The binder in this run covered a stretch of β-sheet on the bacterial CRISPR-associated endoribonuclease Cas2, where hydrophobic side chains lay among polar and charged ones. Structures and outcomes alike were computed rather than measured, with each effect inferred by comparing predicted interfaces.

Target sequence: MQVLVIYDVENDRIRSKVANACKDYGLQRIQFSAFRGDLSANRMEELFFRLKKILGVDKGNIQMYPMCEKDLKQARGTES

Starting minibinder, 82 residues: SKRKKEAEKELEEAYKEYVSSSSGISDKEAIKKLLKIFERNLLKAGKVSPSFARNMARNLKKFSTPKSLFYAALDLVEFFLS

A model of the two together, with the target as the first chain:
């Protein structure tokens, strides 16, 4: 399924780690703080868990959306 | 799509107004206007439910500045209205 990741992360090092995790999962950058690509539901969940760990207690928010509205309960967000 | 282009145009116009020097538009006013434009255009396109559009606007509000919120709104428009 098509997945969008958008984020607003204050710390530059942490923001770079978020971008790298998205790239590791095969997502393509579409602008400064946004990535898009095709992921299975399991891979989407796995990536979200990894992003949540990367953010930790640092100031920011990360949002992950599936394309299909029917899968919107799989949409995830974390903030600190 | 035509709905995507309309949404992008309205968001860009509102953001340009905010960044113009001496506009007097506060960050709070700019955010409120951008969120209103975003939600209205998602509803007009008819590709998401009213409750989902409202929920997306609420999540979008978590972006810390008018600039970051504007770019996130453009990304969501591109993703859902393409």
């Amino acid at each position: 399924m098509q997945v969008l990741v958008i984020y607003d992360v204050e710390n530059d090092r942490i923001r770079s780690k978020v971008a790298n995790a998205c790239k590791d999962y095969g997502l393509q950058r579409i602008q400064f703080s946004a990535f898009r690509g095709d992921l299975s539901a399991n891979r989407m969940e796995e990536l979200f868990f990894r992003l949540k760990k990367i953010l930790g207690v640092d100031k920011g928010n990360i949002q992950m959306y599936p394309m299909c509205e029917k899968d919107l309960k799989q949409a995830r967000g974390t903030e600190s | 799509s035509k709905r995507k282009k309309e949404a992008e145009k309205e968001l860009e116009e509102a953001y340009k107004e905010y960044v113009s020097s001496s506009s007097g538009i506060s960050d709070k006013e700019a955010i409120k206007k951008l969120l209103k434009i975003f939600e209205r255009n998602l509803l007009k396109a008819g590709k998401v439910s009213p409750s989902f559009a409202r929920n997306m606007a609420r999540n979008l509000k978590k972006f810390s500045t008018p600039k970051s919120l504007f770019y996130a709104a453009l990304d969501l428009v591109e993703f859902f209205l393409s």

The binder met this surface with helices 3 and 4 and the loop between them. Every substitution below was made in the binder.

## Design 1: Positions 56 and 72

Met56Leu changed a helix 3 residue resting on the target's Tyr65, and Ala72Gly a helix 4 residue grazing its Ile6 and Gln31. Predicted affinity decreased sharply. Leu56 still reached that tyrosine, but the binder shifted toward the target's Phe32 and lost its hydrogen bond to Gln31. Glycine may have loosened the helix.

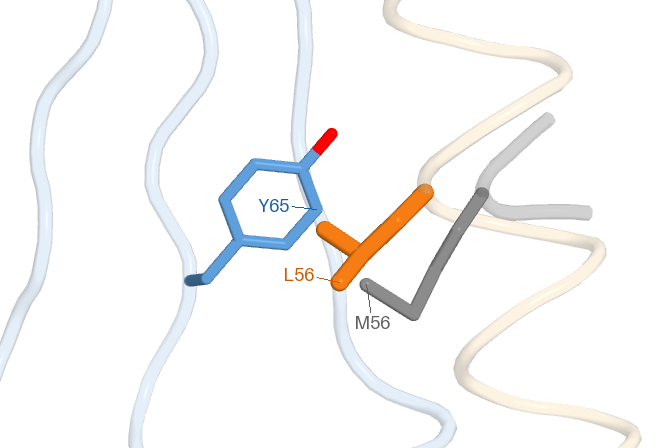
Met56Leu beside the target's Tyr65, with the old side chain gray, the new one orange and target residues blue. Here and below, any dashes link polar atoms that lie close in one sampled model; a bond that most other predictions lack is treated as absent in the text.

## Design 2: Positions 59 and 75

Asn59Tyr and Asp75Trp replaced residues that hydrogen-bonded to the target, the first to Gln63 and Tyr65, the second to Gln31. A large decrease in predicted affinity followed. No reliable binding arrangement emerged, perhaps because the rings were too bulky.

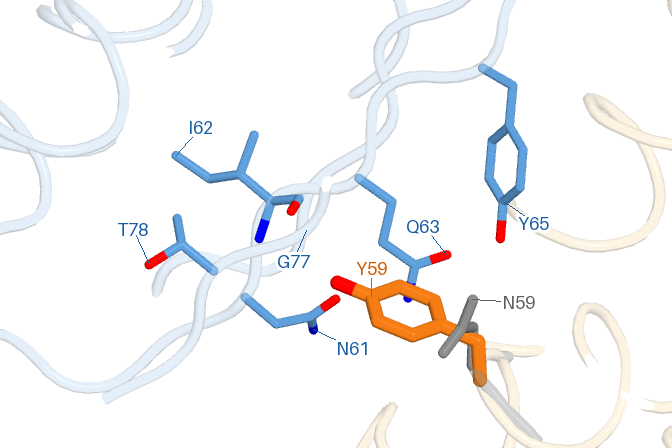
Asn59Tyr overlaid on the earlier pose, near target Asn61, Gln63 and Tyr65.

## Design 3: Positions 52 and 80

Phe52Val in helix 3 and Phe80His in helix 4 altered rings lying against the target's Tyr65. Predicted affinity decreased steeply, and the binder's placement became uncertain. Reduced hydrophobic cover for the tyrosine was a possible cause.

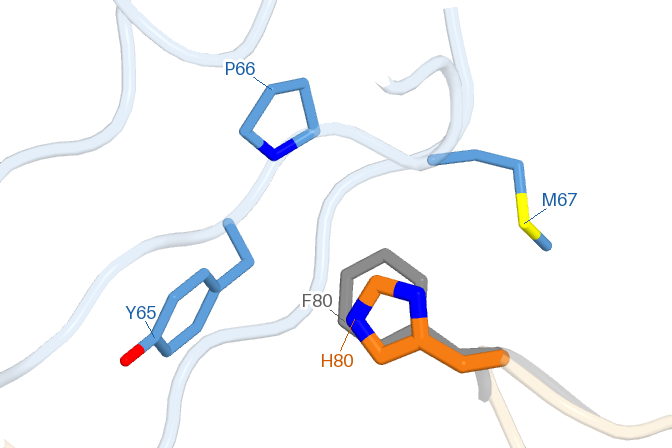
Phe80His overlaid on the earlier pose, by target Tyr65, Pro66 and Met67.

## Design 4: Position 62

Lys62Gly removed a helix 3 side chain that only brushed the target's Asn61 and Gln63. The design suffered a large decrease in predicted affinity and had no dependable pose. Such faint contacts did not explain the loss.

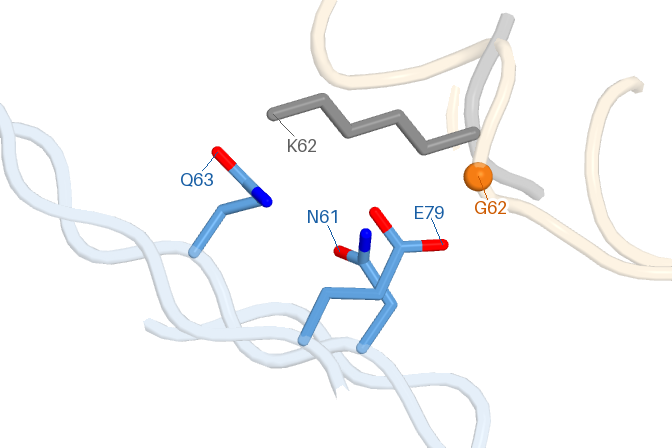
Lys62Gly with target Asn61, Gln63 and Glu79.

## Design 5: Positions 71 and 75

Tyr71Met and Asp75Leu both faced the target's Gln31, which the tyrosine skimmed and the aspartate hydrogen-bonded. Predicted affinity decreased greatly. Met71 stayed peripheral, while Leu75 packed against the target's Ile30 and Gln31, possibly too large a replacement for the polar contact.

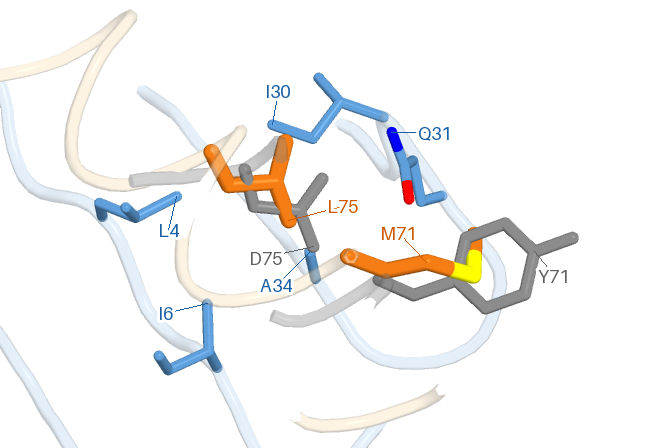
Asp75Leu and Tyr71Met near target Ile30, Gln31 and Ala34.

## Design 6: Position 5

Lys5Arg changed a helix 1 residue with no lasting target contact. Predicted affinity increased, making this the running best. Arg5 also stayed clear of the target, so its contacts offered no explanation.

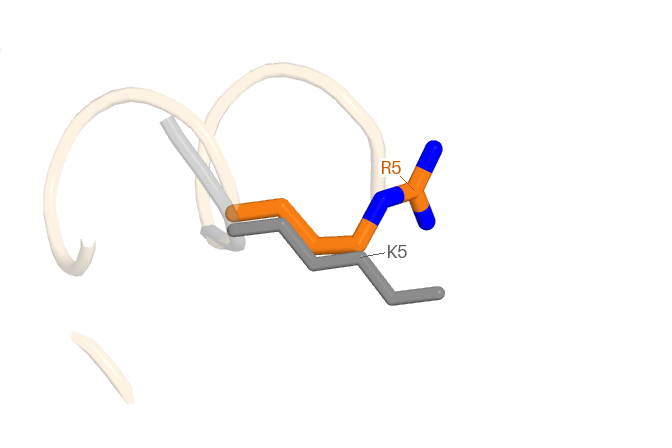
Lys5Arg, with no target residue close enough to draw.

## Design 7: Positions 52, 62, 78 and 80

Phe52Trp, Lys62Arg, Glu78Met and Phe80Val came together. In the running best, both phenylalanines touched the target's Tyr65, and Phe52 also reached its Leu72. Binder Lys62 formed a salt bridge with target Glu79, while binder Glu78 grazed target Arg36. Predicted affinity decreased heavily, leaving no credible pose. Reshaping both neighbors of the tyrosine may have spoiled the fit.

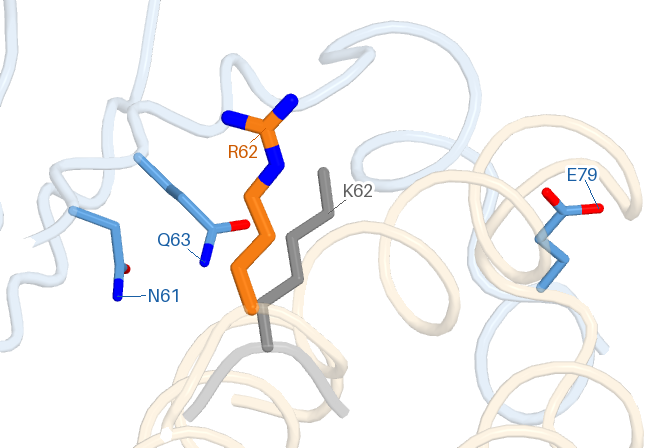
Lys62Arg with target Asn61, Gln63 and Glu79.

## Design 8: Positions 62 and 79

Lys62Phe removed that salt bridge, and Phe79Met replaced a helix 4 ring nestled among the target's Gln2, Val3, Leu4, Arg36, Tyr65, Pro66 and Met67. The result was a large decrease in predicted affinity, with no settled pose. Flexible methionine probably filled this site less well than a flat ring, though it was not tested alone.

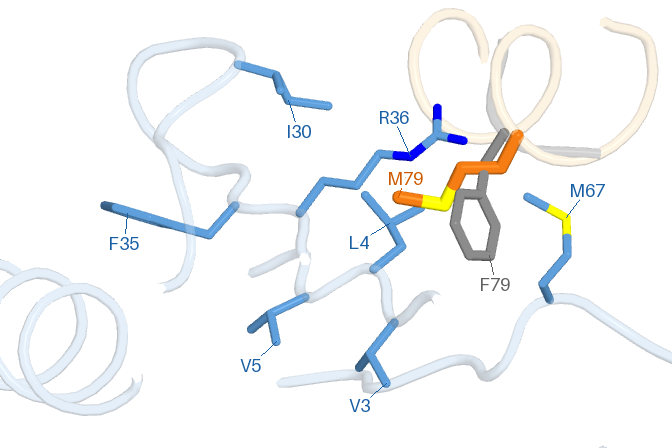
Phe79Met overlaid on the earlier pose, among target Val3, Leu4, Arg36 and Met67.

## Design 9: Positions 63, 64, 79 and 80

Phe63Met and Ser64Asn changed the loop, where the ring lay on the target's Ile6, Tyr7 and Asp8 and the serine hydrogen-bonded to Asp8. Phe79Ile and Phe80Lys replaced the helix 4 rings by the target's Tyr65. Predicted affinity decreased drastically, and the binder could not be placed reliably. Stripping aromatic packing from both ends of the interface was the likely cause.

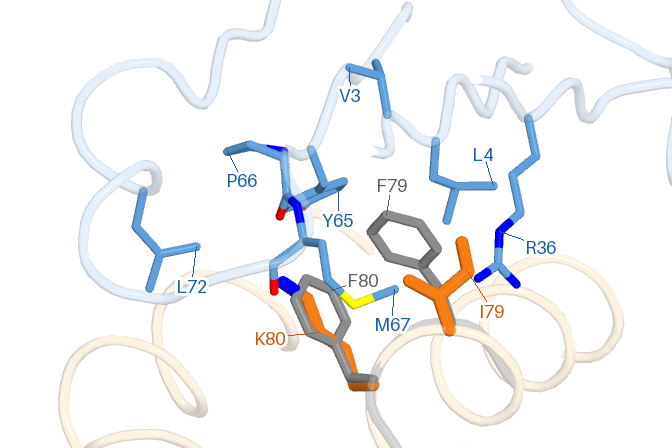
Phe79Ile and Phe80Lys overlaid on the earlier pose, near target Leu4, Tyr65 and Met67.

## Design 10: Positions 75 and 80

Asp75Ala removed a side chain that touched the target's Ile6 and hydrogen-bonded to its Gln31, while Phe80Tyr added a hydroxyl to the ring on its Tyr65. With predicted affinity increased, both joined Arg5 in the running best.

Ala75 packed against the target's Leu4 and Gln31. Tyr80 kept the old contact, reached the target's Met67 and hydrogen-bonded to the backbone of its Pro66. Alanine may have fitted where leucine and tryptophan were too large, but either substitution could have driven the gain.

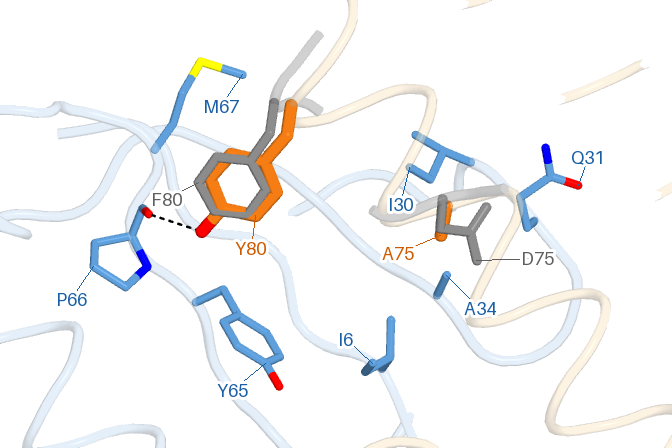
Asp75Ala and Phe80Tyr with target Gln31, Tyr65, Pro66 and Met67.

## Design 11: Position 63

Phe63Ile replaced the loop ring, which now spanned the target's Ile6, Tyr7, Asp8, Asn61 and Gln63. This single substitution decreased predicted affinity sharply. Ile63 reached only Asp8, and binder Leu76 lost the target's Ile6. A short, branched side chain apparently could not bridge the strands.

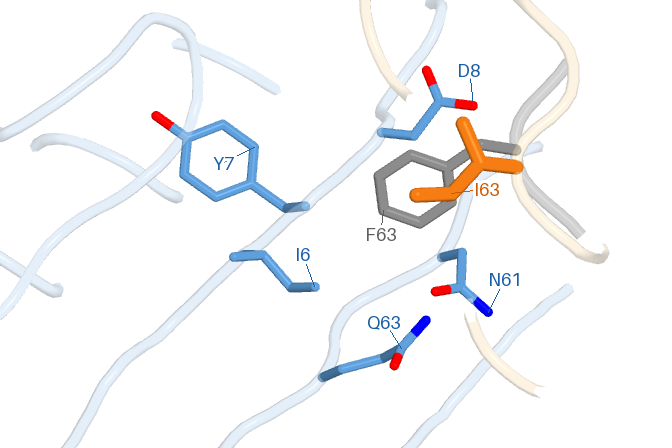
Phe63Ile over target Ile6, Tyr7, Asp8, Asn61 and Gln63.

## Design 12: Positions 20 and 27

Ser20Lys, in a loop, and Asp27Glu, in helix 2, changed residues without persistent target contacts. Predicted affinity was essentially unchanged, and neither was kept. The new side chains also stayed off the interface.

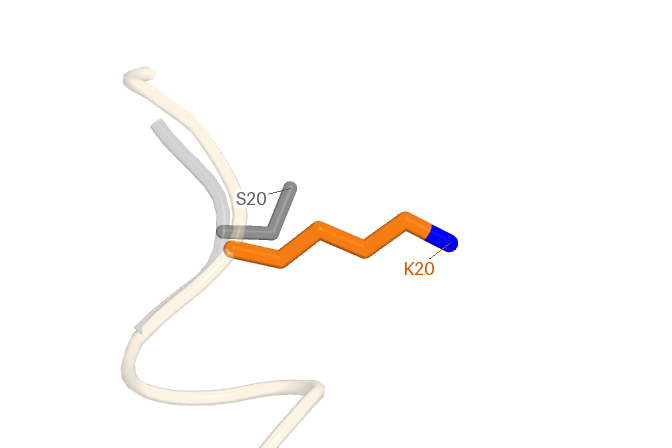
Ser20Lys, with no target residue within drawing range.

## Design 13: Positions 60, 67, 74 and 76

Leu60Ile altered a helix 3 residue grazing the target's Gln63. In helix 4, Lys67Asn and Leu74Phe changed the partners of target Phe32 and Gln31, respectively, and Leu76Arg replaced a leucine on target Leu4, Ile6 and Tyr65. Predicted affinity decreased severely, with no convincing pose. A charge forced onto that hydrophobic patch was one plausible cause.

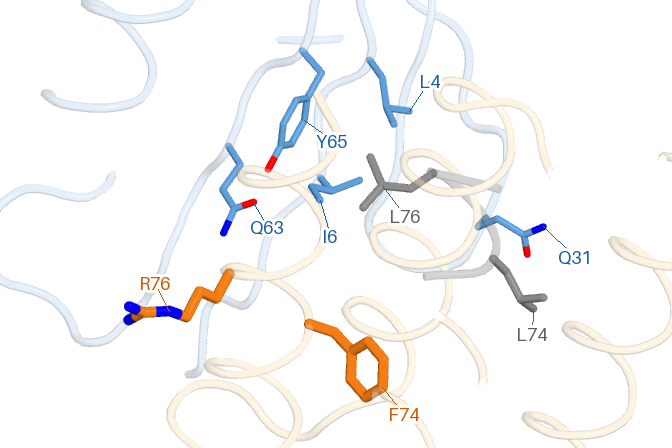
Leu76Arg and Leu74Phe overlaid on the earlier pose, near target Leu4, Ile6, Gln31 and Tyr65.

## Design 14: Positions 68 and 78

Ser68Gln and Glu78Pro changed helix 4, where the serine touched the target's Asp8 and the glutamate skimmed its Ile30, Gln31 and Arg36. There was a large decrease in predicted affinity, and the pose was unresolved. Proline lacks the backbone hydrogen a helix needs and may have distorted the turn carrying binder Phe79.

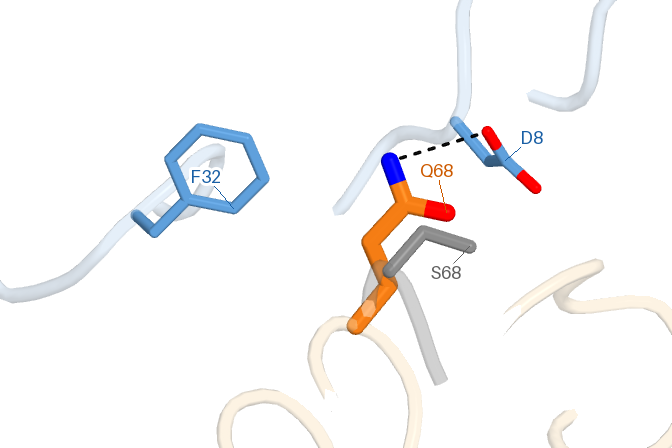
Ser68Gln with target Asp8 and Phe32.

## Design 15: Positions 63 and 67

Phe63Met again replaced the ring spanning the target's strands, while Lys67Arg changed the residue on its Phe32. Predicted affinity decreased, though less than with Phe63Ile. Arg67 kept its contact, but Met63 held only the target's Ile6 and Asp8. Methionine seemed a partial stand-in for the ring.

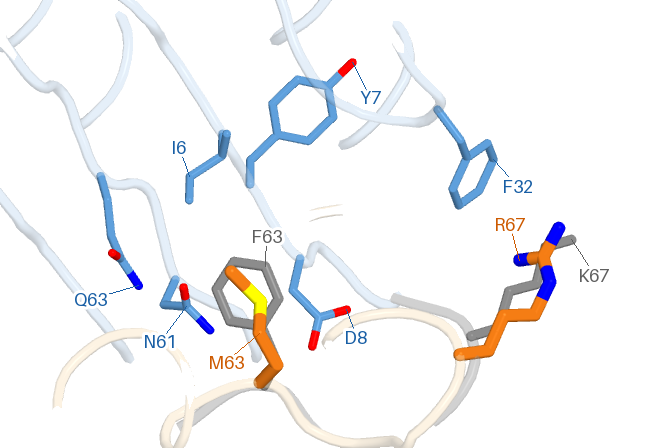
Phe63Met and Lys67Arg with target Ile6, Asp8 and Phe32.

## Design 16: Positions 52, 55, 68 and 71

In helix 3, Phe52Ala removed the ring on the target's Tyr65 and Leu72, and Asn55Met replaced a residue with no stable contact. In helix 4, Ser68Arg and Tyr71Glu changed residues touching target Asp8 and Phe32, respectively. Predicted affinity increased, and all four entered the running best.

Ala52 and Glu71 hardly met the target, but binder Met55 now packed on its Tyr65 and Met56 reached its Leu72, perhaps making up for the missing ring. Arg68 formed a salt bridge with target Asp8, despite the like charge of target Arg15 nearby. The individual contributions could not be separated.

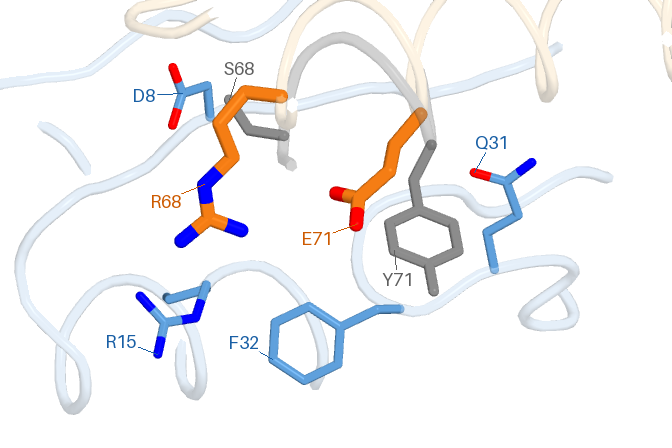
Ser68Arg and Tyr71Glu with target Asp8, Arg15, Gln31 and Phe32.

## Design 17: Positions 62 and 76

Lys62Gly removed a lysine that formed a salt bridge with the target's Glu79 and a backbone hydrogen bond with its Asn61. Leu76Thr shortened the residue on target Leu4, Ile6 and Tyr65. The pair increased predicted affinity and was kept.

Gly62 made only glancing contacts, and Thr76 touched just the target's Leu4. Binder Ala72 and Ala75 gained packing on target Ile6 and Ile30, respectively, so helix 4 may have settled closer. Lys62Gly alone had been costly in design 4, suggesting that its effect depended on the surrounding sequence.

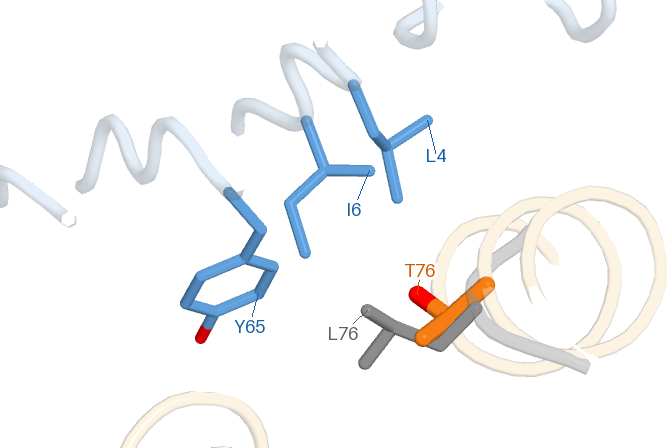
Leu76Thr with target Leu4, Ile6 and Tyr65.

## What this target wants

Design 17 was the overall best, with a confidently modelled interface and a large increase in predicted affinity over the start.

Final sequence: SKRKREAEKELEEAYKEYVSSSSGISDKEAIKKLLKIFERNLLKAGKVSPSAARMMARNLKGFSTPKRLFEAALATVEFYLS

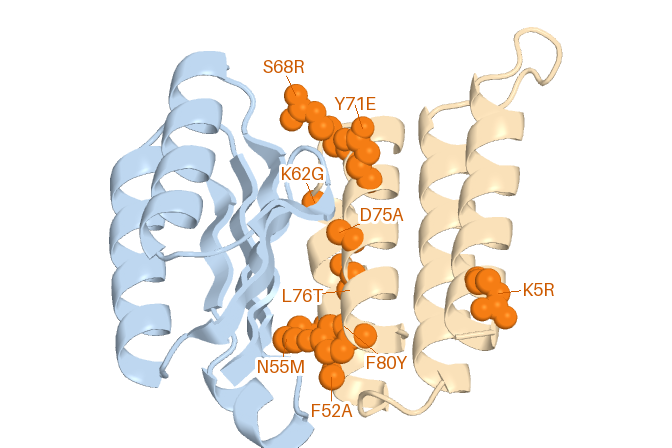
The final complex, with the target pale blue, the binder pale orange and side chains differing from the start as orange spheres.

The predictions favored aromatic anchors on the binder: Phe63 across the target's Ile6, Tyr7 and Asp8, Phe79 among its Leu4, Arg36 and Met67, and Tyr80 hydrogen-bonded to its Pro66 backbone. Only Phe63 was tested alone. Between them, the best design used small side chains, Ala72, Ala75 and Thr76, against the sheet. Binder Met55 and Met56 covered the target's Tyr65, Asn59 hydrogen-bonded to target Gln63 and Tyr65, and binder Ser64 and Arg68 engaged target Asp8.

The predictions disfavored non-aromatic replacements for the anchors, above all at binder position 63. With less certainty, because other substitutions came along, they also argued against bulk at 59 or 75, arginine at 76, and glycine or proline within helix 4.